# Mutating a nanobody against a Costars domain-containing protein

The starting design was a 126-residue nanobody modelled against a Costars domain-containing protein from Sar.

Target sequence: MQDKINDEIEELKKDIQRLGKKNTLGKFSVPFGQLFDDEKAQQYYEALVGTLKAAKKQGVVDFQGQILLKGQHDKIEIILNQE

Starting nanobody: QVQLVESGGGLVQPGGSLRLSCAASGSTFSDYVIGWYRQAPGKQRELVAHIYNEGFIGYADSVKGRFTISRDNAKNTVYLQMNSLKPEDTAVYYCNEVDVDYRRGGLRVYPSDGSWGQGTQVTVSS

Folding the sequences together gives this model.
């Protein structure tokens, strides 16, 4: 179970790089809504928001706020800290 | 980290109304989705309604059109207005912080990894 989350976090790095753009600090960044709406991401992640929160706790990604709600938070940037 | 206290329950006749309050302590109350749950004797606790803001509200089918959830962030309080009450609404009502996730089959709302308060009893009886 933990291994599945870690596998998803590694894939998340690839998906953020695939979908995102480099920000002014040179880090890949993608809006939450764009990641959520991606067909591959919808098929791959069991619970994308849970994976994002786990990745944030591990320092792999960062994003503002305590929760990500589709629609409300579509423009929140998911920043990749560890490639 | 948010402490939530339920109030406003009571005894009411069928067809009556009650307003429940969920009061929070903490500086980031507006950052959370708050859900109302209920537990009838011998039943599992079930989600009744949830709110983030006016653009993110949900209801269980059994209460839709009769219950209205609302939020006053200045008072750190979430309300549940319960109209047209029925005997099957009899339960202990709890509020809690909830997590939201999106899985196949749609939106999933479930309690965060916190404790439950004492709740507030609602009894609908003639």

Residues are numbered sequentially along each chain, not by an antibody scheme. All structures and binding changes here were predicted by computation, and none was observed experimentally.

The nanobody sat with its three CDR loops gathered around a target loop. From CDR1, Y32 lay against target Q66, and V33 against target I67 and L69. From CDR2, Y52 covered target L69, Q72 and H73 and hydrogen-bonded to the histidine, N53 hydrogen-bonded to target Q72, and F56 rested on target L69. From CDR3, D99 formed a salt bridge with target K53, V100 met target I67 and L69, and D101 touched target A47. Binder Y102 packed against target F36, V49 and K70 and hydrogen-bonded to the backbone of that lysine.

## Round 1: Y32N and Y102K

The mutations Y32N and Y102K came out far behind the starting design in the prediction. The variant could not be placed reliably on the target. Both aromatic rings, one against target Q66 and one against target F36, V49 and K70, had given way to more polar side chains. A charged lysine probably suited the largely hydrophobic second site poorly, though the two effects were not separated.

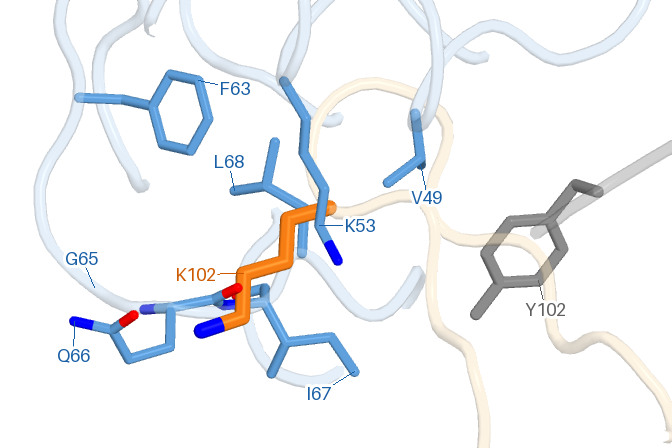
Y102K, overlaid on the parent's pose near target V49, K53 and I67, with the old side chain gray, the new one orange and target residues blue. These views use one predicted model apiece and draw its polar contacts as dashes; the discussion ignores those that don't recur across predictions.

## Round 2: Y52T and V98L

Y52T with V98L also fell far behind the parent, the best design so far. No dependable pose emerged. Binder Y52 had spanned target L69, Q72 and H73, whereas V98 had only grazed target I67. Threonine is too short to cover the same surface as tyrosine, making it the likelier culprit.

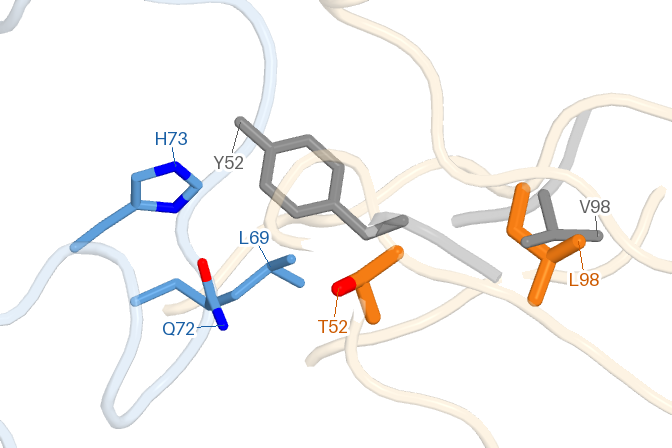
Y52T and V98L, overlaid on the parent's pose beside target L69, Q72 and H73.

## Round 3: Y52T and Y102W

Pairing Y52T with Y102W left the variant far behind in the prediction. Its position on the target was uncertain. Tryptophan kept binder position 102 aromatic, but threonine again removed the ring that had covered target L69, Q72 and H73. The repeat cast suspicion on Y52T without revealing what tryptophan did alone.

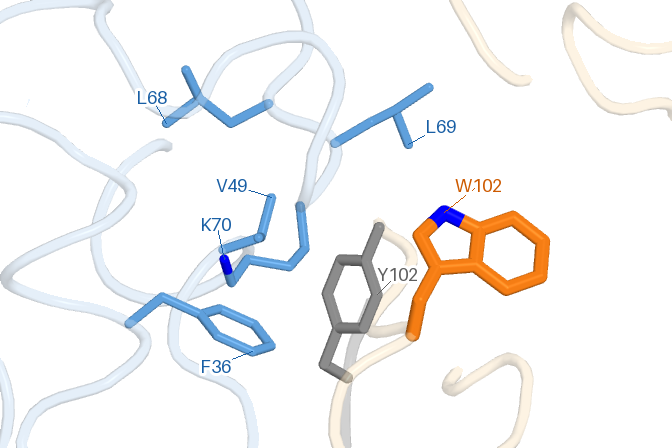
Y102W with target F36, V49, L69 and K70.

## Round 4: D101W

The single mutation D101W came out behind the parent. The small, charged aspartate had sat against target A47, and the variant had no trustworthy pose. The bulky indole may have been hard to accommodate so close to the target's helix.

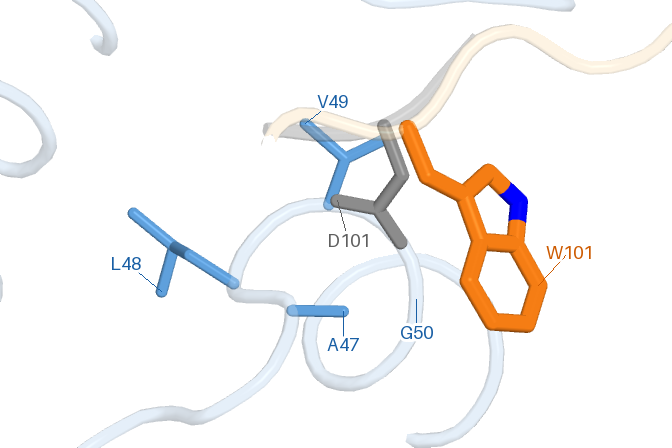
D101W beside target A47, L48, V49 and G50.

## Round 5: F56Y and V100I

Together, F56Y and V100I trailed the parent in the prediction. Both original residues had touched target L69, and V100 also met target I67. An added hydroxyl and an added carbon are modest changes, and without a reliable pose the contacts could not explain the setback.

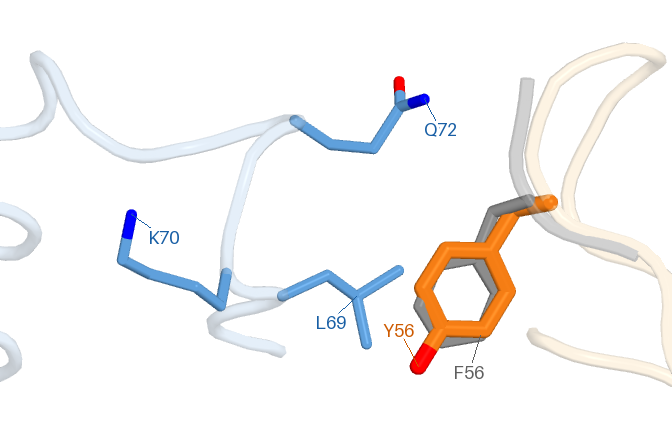
F56Y near target L69, K70 and Q72.

## Round 6: D31Y and Y32P

The variant carrying D31Y and Y32P finished far behind. Binder D31 had only brushed target Q66 and I67, while Y32 had leaned on that glutamine. Proline removes the ring and restricts the backbone, so it may have distorted CDR1. The new contacts were uncertain, however, and the added bulk at position 31 could also have mattered.

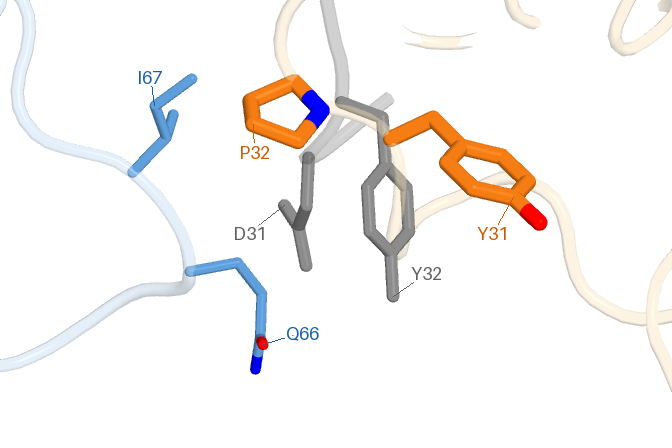
D31Y and Y32P, overlaid on the parent's pose near target Q66 and I67.

## Round 7: V33I and F56L

V33I with F56L came out about level with the parent and was not kept. Binder L56 still reached target L69, but I33 touched only target I67. Binder V100 lost both of those target residues, while Y52 gained contact with target I67. The hydrophobic packing seemed to have been redistributed with little net effect.

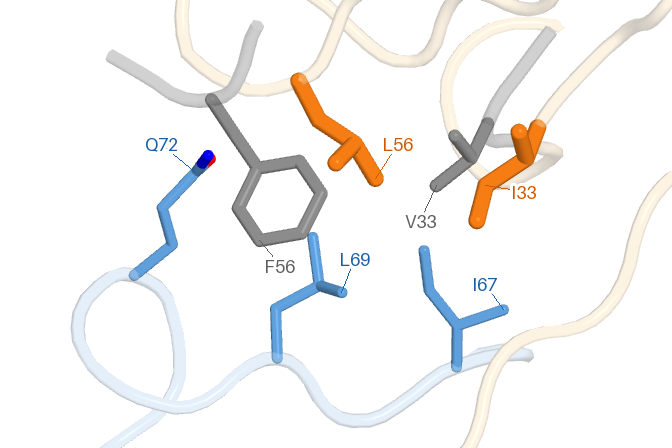
V33I and F56L with target I67, L69 and Q72.

## Round 8: Y32L and Y102V

Y32L and Y102V put the design far behind in the prediction, so the starting sequence remained the parent. No convincing pose was found. Both replacements were hydrophobic, which suggested that hydrophobicity alone was insufficient. Valine in particular probably lacked the reach to span target F36, V49 and K70.

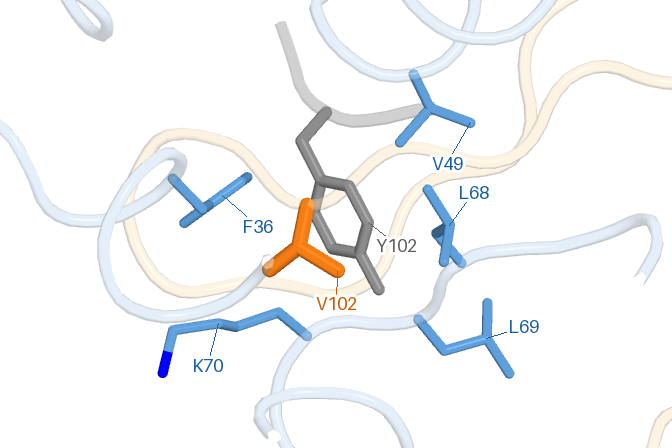
Y102V with target F36, V49, L69 and K70.

## Round 9: F56W and R108Y

F56W with R108Y came out ahead, and this variant became the parent. Binder W56 kept the contact with target L69 and extended to target Q72, plausibly because an indole offers a broader face than a phenyl ring. Position 108 had no lasting contact before or after. The contacts therefore pointed to W56, although a contribution from Y108 could not be excluded.

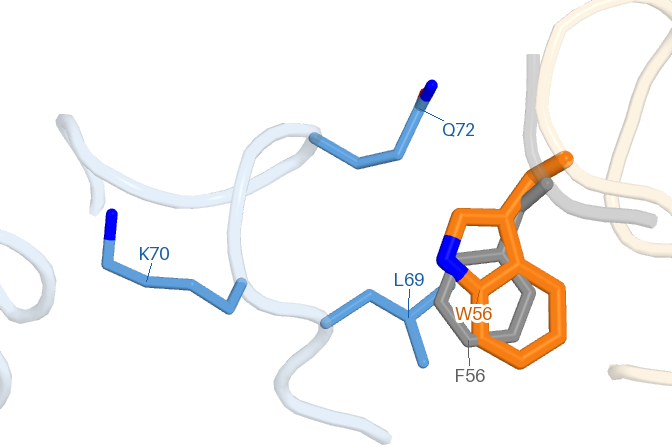
F56W near target L69, K70 and Q72.

## Round 10: G106V

Adding G106V moved the design ahead of its new parent, and the mutation was carried forward. Neither glycine nor valine consistently touched the target, but hydrogen bonds appeared elsewhere, from binder W56 to the backbone of target K70 and from binder D101 to that of target L48. Valine allows fewer backbone conformations than glycine and may have helped indirectly by steadying CDR3.

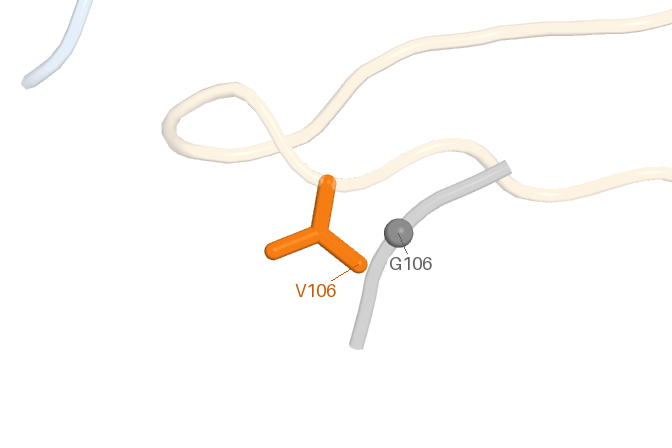
G106V, with no target residue near enough to be drawn.

## Round 11: N53D and G105P

With N53D and G105P, the prediction dropped far behind the parent. Binder N53 had hydrogen-bonded to target Q72, and in this parent the backbone of G105 bonded to target Q42. Aspartate replaces a donor amide with a negative charge, while proline removes the backbone NH and limits loop geometry. Either could have been disruptive, and no reliable pose was available to distinguish them.

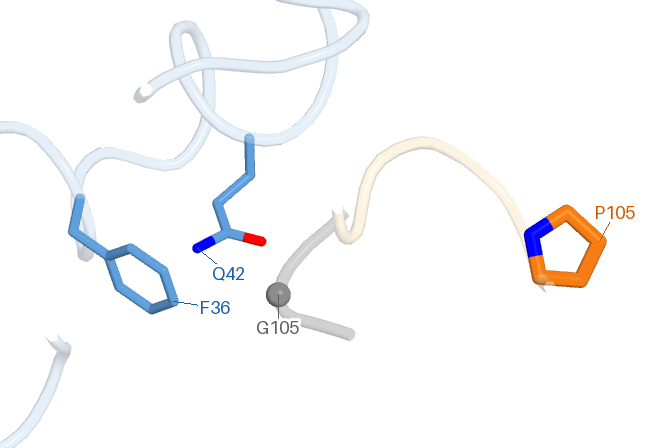
G105P, overlaid on the parent's pose near target F36 and Q42.

## Round 12: Y32H and Y52R

Y32H combined with Y52R landed far behind. In the parent, Y32 had packed against and hydrogen-bonded to target Q66, and Y52 had covered target L69, Q72 and H73. The variant's placement was unresolved. Arginine is long but flexible and charged, so, like threonine, it may have been a poor substitute for an aromatic face. The histidine's share was unknown.

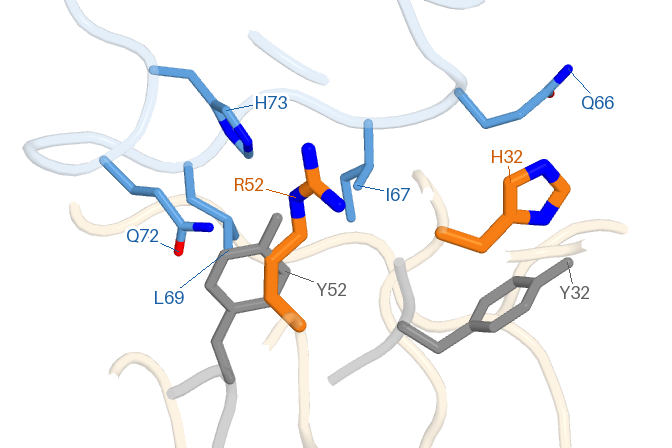
Y32H and Y52R with target Q66, I67, L69, Q72 and H73.

## Round 13: V33L and Y102W

V33L and Y102W came out ahead in the prediction, and both were kept. Binder position 33 switched from target L69 to I67. W102 retained the packing against target F36, V49 and K70 and added L69, but lacked the tyrosine residue's hydrogen bonds to the backbones of target L48 and K70.

Elsewhere, binder W56 lost its contact with target Q72, V100 parted from target L69, and D101 lost its bond to target L48. Broader hydrophobic coverage may have outweighed these losses. Y102W had also been present in round 3, a reminder that a poor double mutant does not rule out each of its parts.

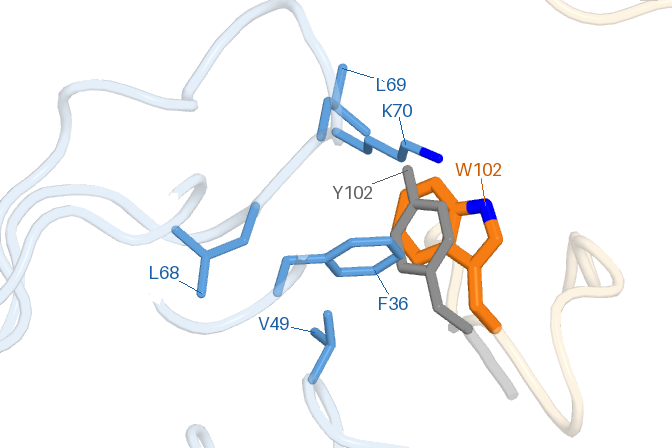
Y102W among target F36, V49, L68, L69 and K70.

## Round 14: W102Y

The reversion W102Y fell behind the parent, so tryptophan stayed. Tyrosine recovered its hydrogen bond to the backbone of target K70 but lost target L69, which binder V100 touched again. This round isolated position 102: with L33 present, the prediction preferred tryptophan, probably because its wider packing was worth more than the hydrogen bond.

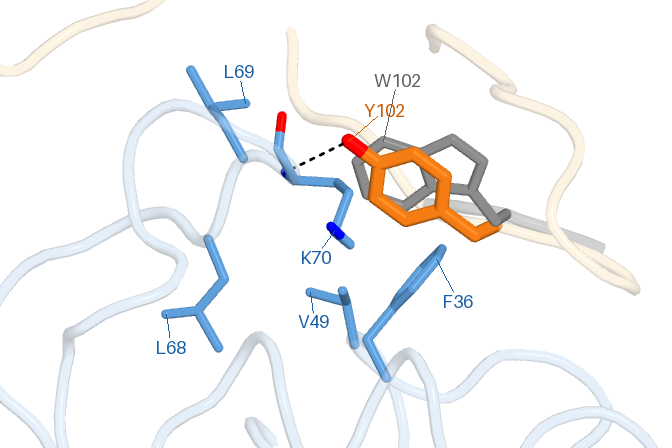
W102Y among target F36, V49, L68, L69 and K70.

## Round 15: Y32L

On its own, Y32L finished roughly even with the parent and was not adopted. By now binder Y32 had no persistent target contact, and leucine made none either. This hinted that Y102V had caused the loss in round 8, although Y32 had still touched target Q66 in that earlier parent.

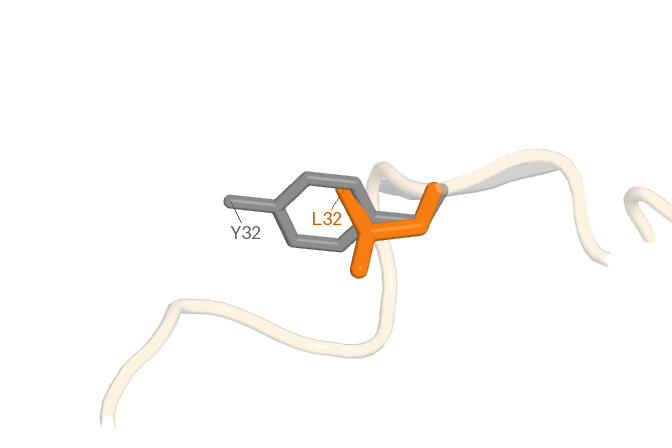
Y32L, with no target residue close enough to show.

## Round 16: Y110F

Y110F left the prediction essentially unchanged, and the parent was retained. Binder Y110 had only skimmed target K53, and phenylalanine made no regular contact. The hydroxyl apparently contributed little at this edge of the interface.

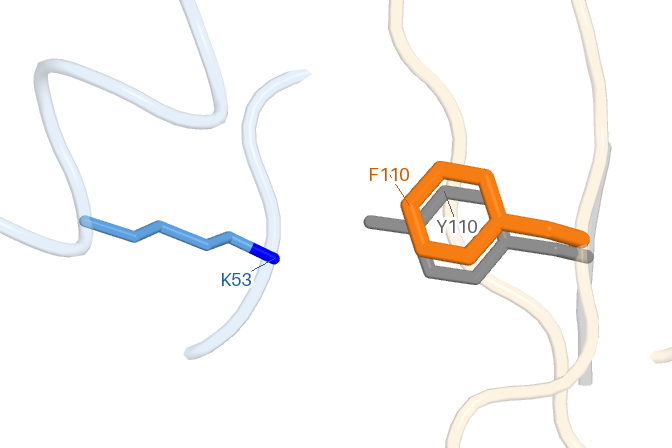
Y110F with target K53.

## Round 17: G55S

G55S came out neither ahead nor behind, so glycine remained. Neither residue held a contact with the target. Although next to binder W56, this position seemed to tolerate a small polar side chain without benefiting from it.

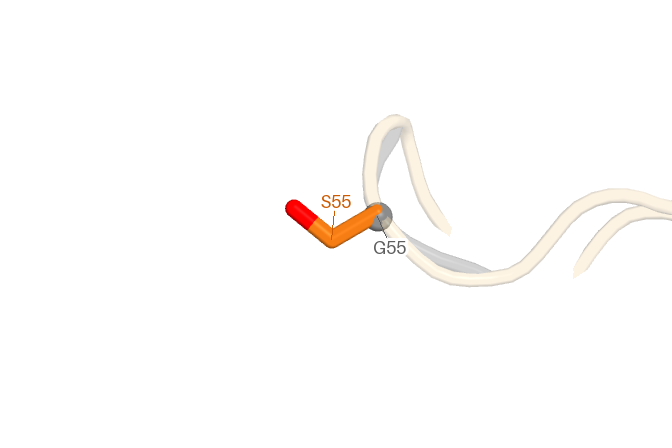
G55S, with no target residue near enough to appear.

## The final design and what the target wants

The best design was the one made in round 13, carrying V33L, F56W, Y102W, G106V and R108Y. It came out far ahead of the start in the prediction, and its interface was modelled with moderate confidence.

Final nanobody: QVQLVESGGGLVQPGGSLRLSCAASGSTFSDYLIGWYRQAPGKQRELVAHIYNEGWIGYADSVKGRFTISRDNAKNTVYLQMNSLKPEDTAVYYCNEVDVDWRRGVLYVYPSDGSWGQGTQVTVSS

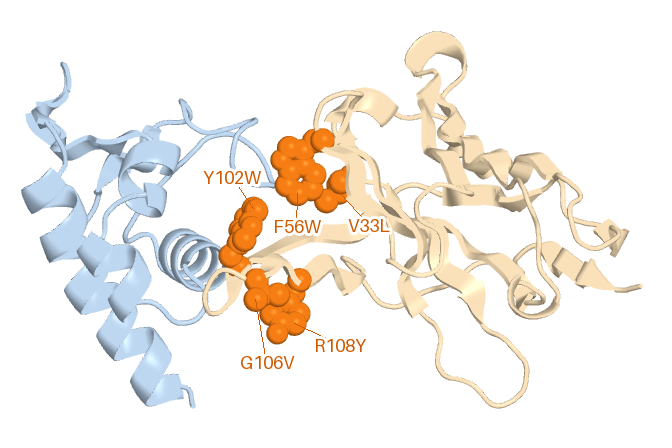
The whole final complex, with the target pale blue, the binder pale orange and the side chains that differ from the start as orange spheres.

The predictions favored a binder that surrounded target L69 with broad aromatic side chains. Tryptophan at position 102, which also covered target F36, V49 and K70, had the most direct support. Tyrosine at 52 extended over target Q72 and H73, and tryptophan at 56 hydrogen-bonded to the backbone of target K70. Beside them, an aliphatic residue at 33 met target I67.

Polar residues completed the favored interface. Binder N53 hydrogen-bonded to target Q72, D101 bonded to the backbone of target V49 and G50, and D99, which was never varied, paired with target K53. Away from the contact surface, valine was preferred to glycine at binder position 106, while the single mutations at 32, 55 and 110 made little difference.

The predictions disfavored tryptophan at 101. They also went against variants that lost the ring at 52 or 102, introduced proline at 32 or 105, or combined F56Y with V100I, though these warnings rested on paired mutations and were less certain for any one residue.